# Side-chain substitutions in a minibinder against a DinB family protein

The target was a DinB family protein from Flavobacteriaceae, with this sequence: MEKLFDLILKNRSILHNHLQNTPKEKLFEIPKGFNNNIWWNIAHIVVSEQLLIYGLSGQPLVAPQDLVEKYRKGTKPNGVPSDAEIELVSELMFSLPKKTAEDYKAGVFDSFKPYATSLKIELNSVEDAIAYDLLHEGIHLGTITALKKVLERNS

The starting design was a minibinder of 92 residues: SSSSSDDDLLKLLEAMALFFELFEKLSDEDQEGFLRALQRIMNGEDDDDDDFFDEDASSSSSSSSMSPEARRALAAFLRSPREAMDAISRSQ

Modelled complex:
Amino acid sequence: MEKLFDLILKNRSILHNHLQNTPKEKLFEIPKGFNNNIWWNIAHIVVSEQLLIYGLSGQPLVAPQDLVEKYRKGTKPNGVPSDAEIELVSELMFSLPKKTAEDYKAGVFDSFKPYATSLKIELNSVEDAIAYDLLHEGIHLGTITALKKVLERNS
Amino acid sequence: SSSSSDDDLLKLLEAMALFFELFEKLSDEDQEGFLRALQRIMNGEDDDDDDFFDEDASSSSSSSSMSPEARRALAAFLRSPREAMDAISRSQ
Repeated sequence: MEKLFDLILKNRSILHNHLQNTPKEKLFEIPKGFNNNIWWNIAHIVVSEQLLIYGLSGQPLVAPQDLVEKYRKGTKPNGVPSDAEIELVSELMFSLPKKTAEDYKAGVFDSFKPYATSLKIELNSVEDAIAYDLLHEGIHLGTITALKKVLERNS
Repeated sequence: SSSSSDDDLLKLLEAMALFFELFEKLSDEDQEGFLRALQRIMNGEDDDDDDFFDEDASSSSSSSSMSPEARRALAAFLRSPREAMDAISRSQ
């Protein structure tokens, strides 16, 4: 499990670079025919880790509830986030998976609610959820890169 | 063991690399269709997402705006994440 947490943290470095190095206008632009933007995908990665691991384990989320409800599966962008919200997500992208790794070693995730993901993958343990989170984050990281290419072609 | 974890990581990296390879080969119009379809599947908005896991469902009306090439590229990509999860589950 230690290697999976290390990989999640490496992905968060890549995620942070997308946040810092993408012009603000491009972060929030919703390309024609799409329901979300680069920013939504960044925040979605951060809150989905909480739902997959803490939520399915019946544990209180560490992330603020209002942030989770704003960016969870099934949501779409509603306005431009404040600078404070951007800064919060930038901090949480590192602090949350570190806290998750600590809580896992401490045995906090002692029960789990089986769940079928939208990719039709069944999760039956917190270990399954952690592995799926790594895959899920990678797919959304790939989506961010692809959205950047679409936006660059249209500019 | 660590070797099994390294094999699972390789499969995940291959799935990510496959995404970019398939995307780059598509026309501009097909790239937009590919991204729109992927976003719907990941967000749970499209009941027709089963069509991308079933190769005989190539003529779905919900995918008529996306070329067969883009549809095949998306289906190939989605199979790779499943293979990565299967490998991780077996190493548990």

The site lay mainly along the target helix running from about E127 to R153, flanked by a loop at G33 to N36 and a loop and strand around L119 to I121. The binder met this surface with three helices and the loop following helix 2. All structures and binding effects described here were computed, and none has been tested by experiment.

Each mutant was made from the best design available at that point, called the template, and was compared with it. Substitutions always refer to the binder.

## Aromatic residues of helices 1 and 3

Binding was evaluated for F20Y/F77Y, which was predicted to help greatly. In helix 1, F20 had rested on target G142 and T145, and in helix 3, F77 had rested on target I139. The tyrosines kept these contacts, and binder L35 additionally reached target L147.

Tyrosine preserves the flat ring of phenylalanine while adding a hydroxyl, so it can suit a partly exposed position. No new hydrogen bond appeared, however, and the contacts did not explain so large a gain or show which substitution supplied it. This mutant became the template.

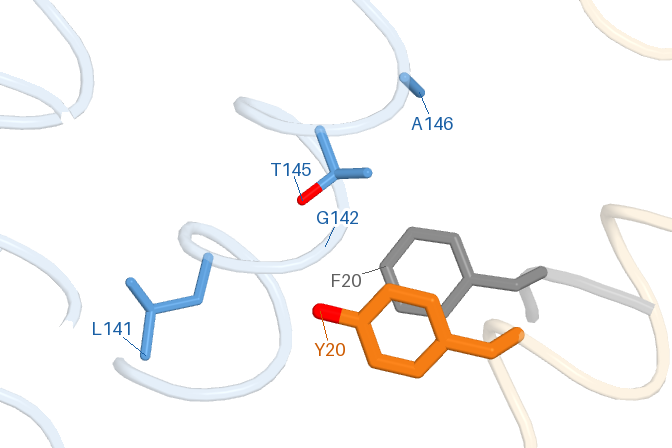
F20Y beside target L141, G142, T145 and A146, with the old side chain in gray, the new one in orange and the target's residues in blue. These views use one predicted model apiece and draw its polar contacts as dashes; the description keeps to bonds found in a majority of the models.

## Helix 2 and the following loop

In silico, the affinity of R36N/M42Y fell far below that of the template. Both positions lay in helix 2, where R36 had leaned on target G33 and F34, and M42 on target L119 and I139. The mutant could not be placed reliably on the target, so its new contacts were unknown. Asparagine lacks the long stem with which arginine can cover an aromatic ring, and tyrosine is wider and stiffer than methionine. Either change could have spoiled the fit, and the pair was discarded.

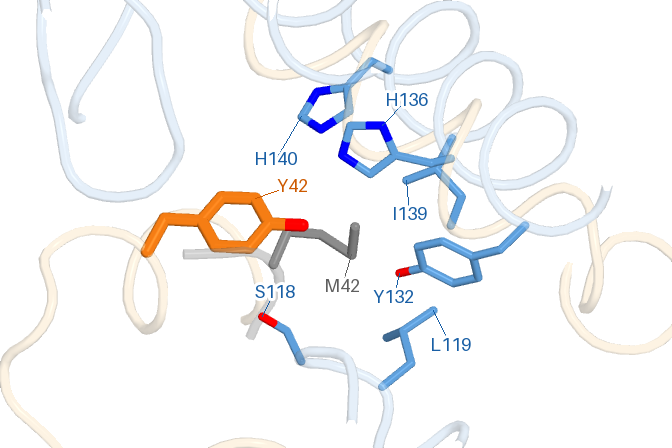
M42Y near target L119, H136, I139 and H140, with the mutant laid onto the earlier design's pose.

Relative to the template, Q39F/M42W was predicted to weaken the association severely. Binder Q39 had lain against target N36 and formed a hydrogen bond with it, which phenylalanine cannot do. One helical turn away, tryptophan replaced the flexible methionine that touched target L119 and I139. No dependable binding arrangement emerged. A lost polar partner and crowding by the neighboring rings were both plausible causes, and neither substitution was kept.

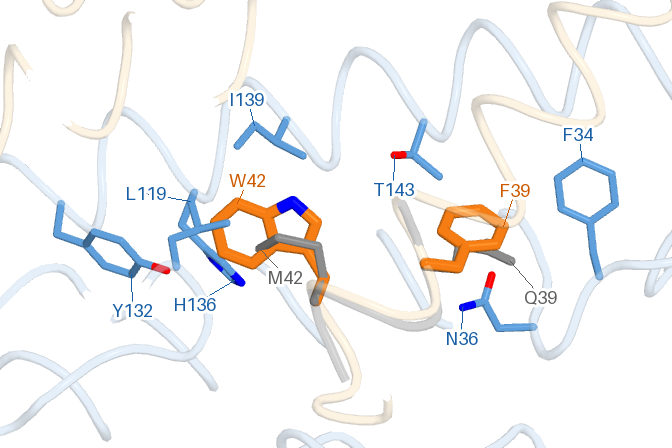
Q39F/M42W with target F34, N36, L119, H136 and I139.

For D28W, the computed binding outlook was likely negative. D28, in helix 2, had formed a salt bridge with target R153. Tryptophan still lay against that arginine but offered no negative charge, and binder E32 also lost its salt bridge to R153 and its contact with target V150. A new contact between binder Q39 and target T143 did not compensate. This single substitution suggested that R153 was better served by acidic partners than by an aromatic surface, and D28 stayed.

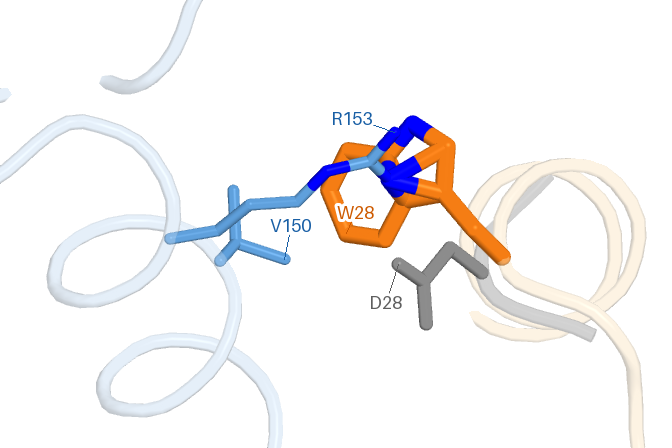
D28W beside target V150 and R153.

Binding was evaluated for D49I, which by prediction neither helped nor hurt. In the loop after helix 2, D49 had made no consistent contact with the target, whereas isoleucine settled against target L119 and K120. Extra nonpolar contact was therefore not sufficient, perhaps because ordering a mobile loop cost about as much as the packing returned. The template was unchanged.

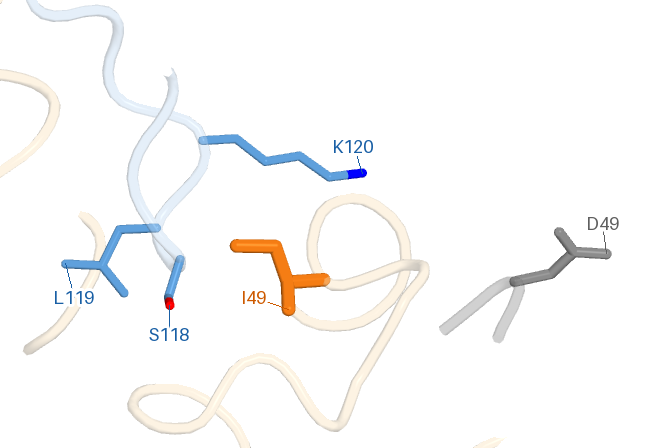
D49I near target S118, L119 and K120, with the old binder laid onto the new pose.

The modeled affinity of R36Y/Q39V declined sharply from that of the template. The substitutions removed the arginine lying on target G33 and F34 together with the glutamine bonded to target N36, and the mutant's position on the target became uncertain. Valine cannot supply that hydrogen bond, and its branched side chain is also less favorable in a helix. Long polar side chains seemed to suit this target loop, although neither position had been changed alone. Both original residues were retained.

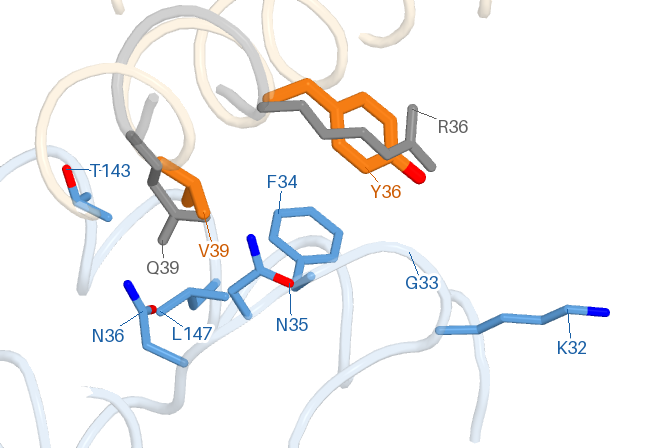
R36Y/Q39V with target G33, F34, N35, N36 and T143.

Relative to the template, M42H/F53Y greatly weakened the predicted association. Histidine put a polar ring where methionine had met target L119 and I139, while the loop residue F53 had only grazed target L119 and K120. The mutant gave no trustworthy model of the complex and was dropped. The marginal role of F53 cast more suspicion on position 42, where every ring tried so far had accompanied a large loss, but an effect of F53Y on the loop could not be excluded.

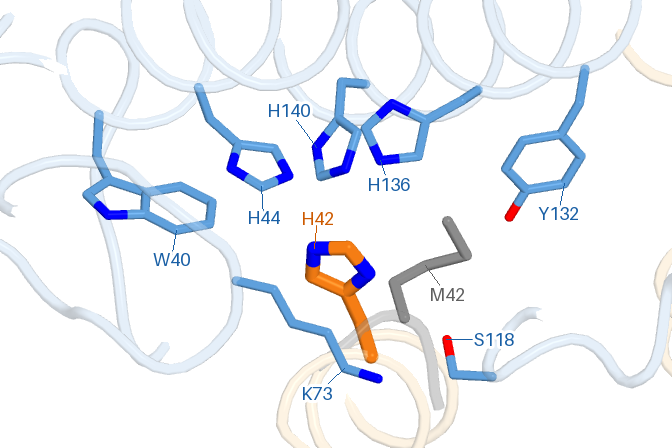
M42H among target W40, S118, Y132, H136 and H140.

## The surface around target L134 and L135

For M16N, the computed outlook for binding was strongly positive. In the template, M16 of helix 1 had simply touched target L134. Asparagine formed a hydrogen bond to the backbone of L134 and fitted against target L135 and G138. One turn along, binder Y20 gained a hydrogen bond to the backbone of target G142.

Glycines leave the backbone of a helix unusually accessible. The shorter, polar side chain may have let helix 1 settle against this open stretch, bringing the tyrosine hydroxyl into bonding position as well. As the only substitution, M16N could be credited with the gain, and the mutant became the template.

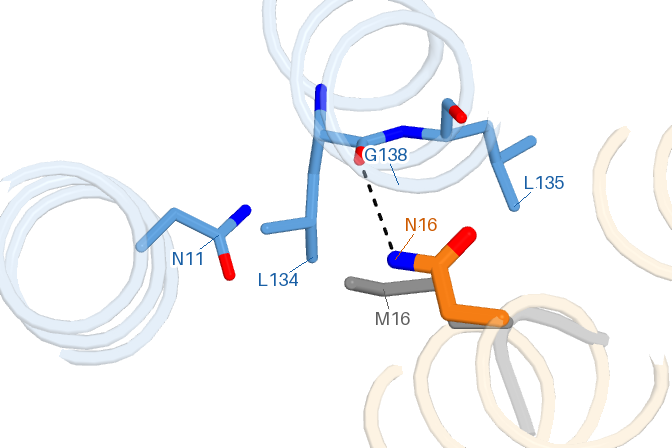
M16N beside target N11, L134, L135 and G138.

Binding was evaluated for P81I/S89K, which was predicted to help. In helix 3, P81 had contacted target L119 and L135, and isoleucine extended this packing to I139. S89 had hardly reached target D128, whereas lysine lay against it and formed a hydrogen bond to the backbone of target E122. Binder F52 also gained contact with target L119 and K120, and binder L78 with L119, although the salt bridge from binder E24 to target K149 disappeared.

Fuller coverage of the hydrophobic patch and the longer reach of lysine could each have contributed. Both substitutions were carried into the new template.

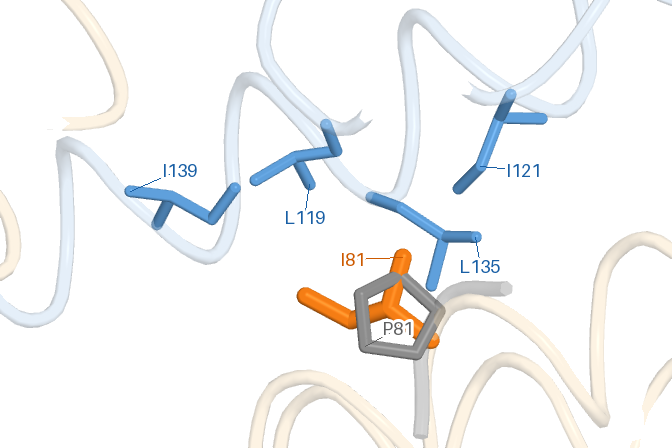
P81I with target L119, I121, L135 and I139.

In silico, E32R/I81F had much lower affinity than the template. E32, in helix 2, had touched target F34 and paired with target R153. Arginine kept the F34 contact and bonded to the backbone of target K32, but replaced an attraction to R153 with a like charge. Phenylalanine kept the contacts of I81 and added target I121 and Y132, while binder R36 and A84 also gained contacts.

Helix 1, however, lost ground: binder N16 gave up its hydrogen bond to target L134 and its packing on L135, and binder L13 left target L7. The larger ring may have shifted the binder, the charge reversal may have done so, or both. The mutant was discarded.

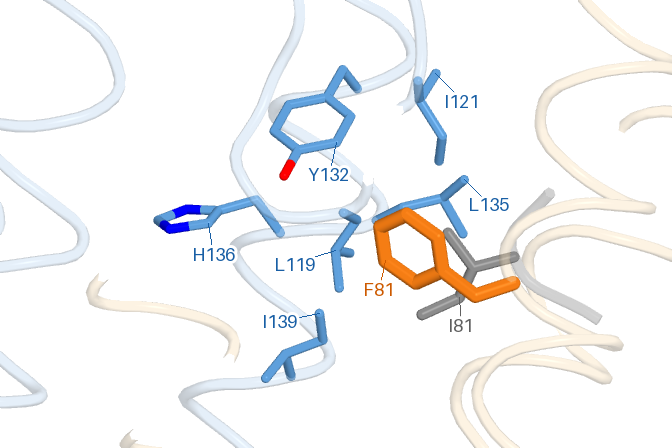
I81F with target L119, I121, Y132, L135 and I139.

## The polar edges at target R153 and D128

Relative to the template, E32D/I88V left the predicted association essentially unaltered. Aspartate preserved both the contact with target F34 and the salt bridge to R153. In helix 3, valine touched target A131 as isoleucine had. Shortening these side chains was apparently tolerated when their chemical character was kept, but it offered no advantage and was not adopted.

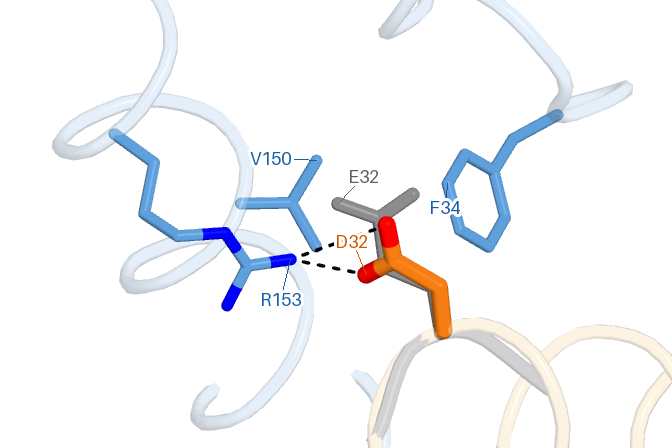
E32D beside target F34, V150 and R153.

The modeled binding outlook for D28E/Q92N was likely neutral. Glutamate maintained the salt bridge to target R153, although binder E32 lost its own. At the binder's C terminus, Q92 had only brushed target S125, E127 and D128, while asparagine lay against E127 and formed a hydrogen bond with D128. These exposed interactions may have offset each other or simply been worth little. In contrast to D28W, the mutant left R153 with an acidic partner. The template stood.

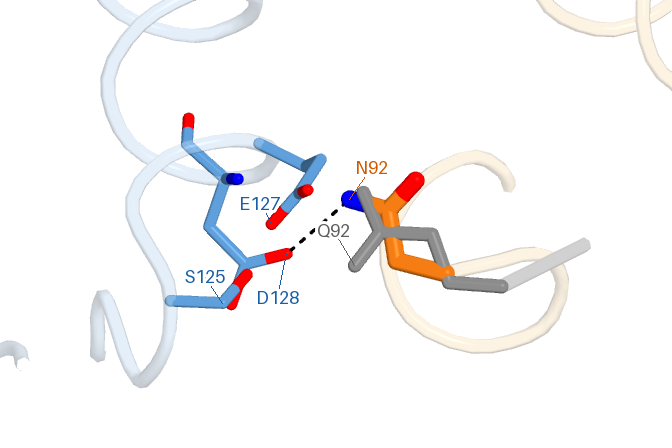
Q92N near target S125, E127 and D128.

## The end of helix 2 at target S118 and L119

Binding was evaluated for I41A/M42V, which was predicted to make little difference. I41 had skimmed target S118 and L119, and A41 bonded to S118 through its backbone. V42 kept the backbone hydrogen bond that M42 made to S118, as well as the contact with target I139, but no longer reached L119. Binder F52 and I81 also lost contact with L119, and F52 with K120. Full coverage of L119 thus seemed dispensable, and the mutant was set aside.

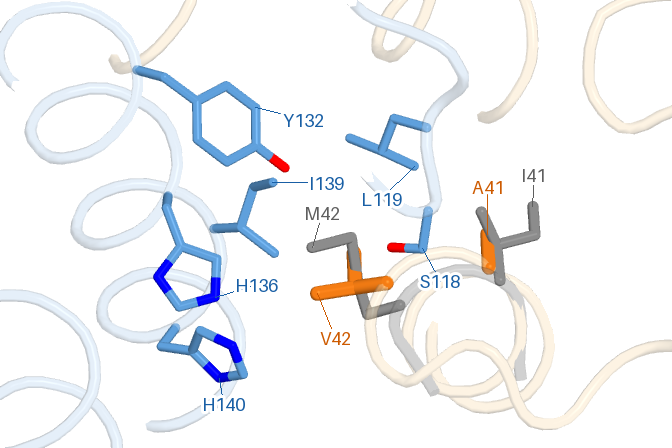
I41A/M42V with target S118, L119, H136 and I139.

The computed affinity of M42S/G44T was on par with that of the template. Serine gave up the packing and backbone hydrogen bond of M42, making only glancing contact with target K73, S118 and H140. In the loop, threonine remained as peripheral as glycine had been. Binder F52 left target L119 and K120, while binder D50 formed a salt bridge with K120. Position 42 appeared able to do without a long hydrophobic side chain, although the loop may have compensated. Neither substitution was taken forward.

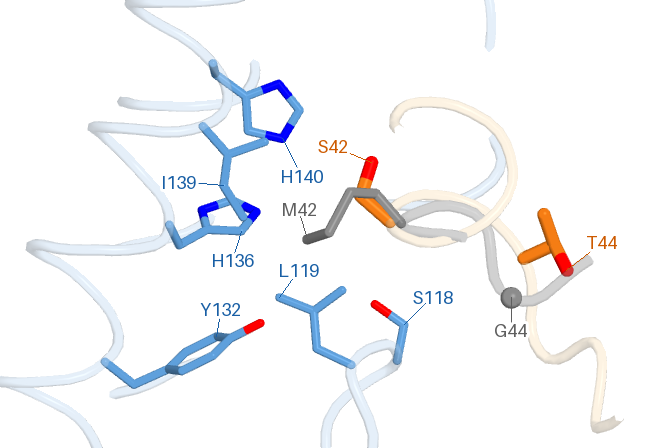
M42S/G44T near target S118, L119, I139 and H140.

Relative to the template, Y20F/M42W was predicted to weaken the association. F20 still covered target G142 and T145 but lacked the hydroxyl that had bonded to the G142 backbone. W42 traded target S118 and L119 for packing on H136 and H140 and a backbone hydrogen bond with G74, while keeping I139. Binder Q39 and I41 gained contacts, but F52 left target L119 and K120, and I88 left target A131.

A ring could therefore be accommodated at position 42, though with rearrangement around it. The decline could have come from that rearrangement or from the missing hydroxyl, and the template was retained.

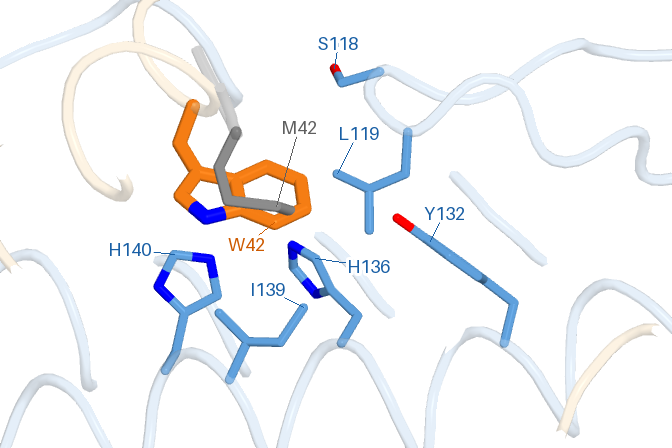
M42W with target S118, L119, H136, I139 and H140.

## The resulting design

The best design carried M16N/F20Y/F77Y/P81I/S89K. It was predicted to bind far better than the starting design, with a confidently modeled interface.

Its sequence was: SSSSSDDDLLKLLEANALFYELFEKLSDEDQEGFLRALQRIMNGEDDDDDDFFDEDASSSSSSSSMSPEARRALAAYLRSIREAMDAIKRSQ

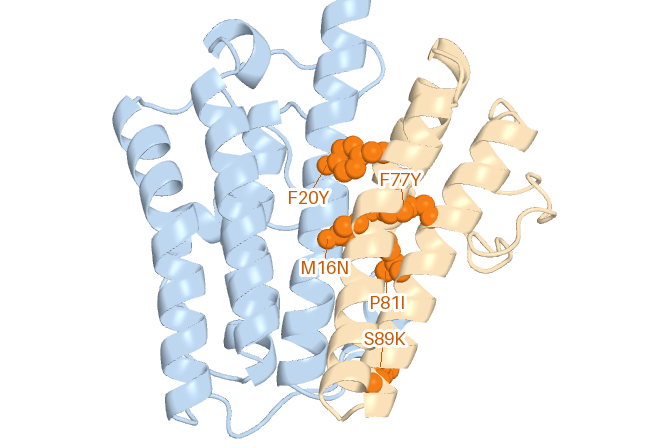
The whole final complex, with the target in pale blue, the binder in pale orange and the side chains that differ from the start as orange spheres.

## What this target asks of a binder

Along helix 1, the predictions favored side chains that both packed closely and bonded to the target's backbone: asparagine at binder position 16 for target L134, and tyrosine at 20 for target G142. Position 16 had the clearest support from a single substitution. Around these, binder L12, F19, F23 and L35 supplied nonpolar packing from target L134 to L147.

In helix 3, the favored combination placed Y77, I81 and M85 over the hydrophobic patch formed by target L119, I121, L135 and I139, with K89 reaching the backbone of target E122. In helix 2, the predictions favored an acid at 28 and preferably at 32 for target R153, along with R36 against target F34 and Q39 bonded to target N36. Position 42 tolerated methionine, valine or serine.

The predictions argued against replacing the acid at 28 with an aromatic residue. Rings at 42, phenylalanine at 81, arginine at 32 and replacements of R36 or Q39 also accompanied losses, though always in pairs that left the cause uncertain. Added contacts in the loop or at the C terminus brought no predicted gain.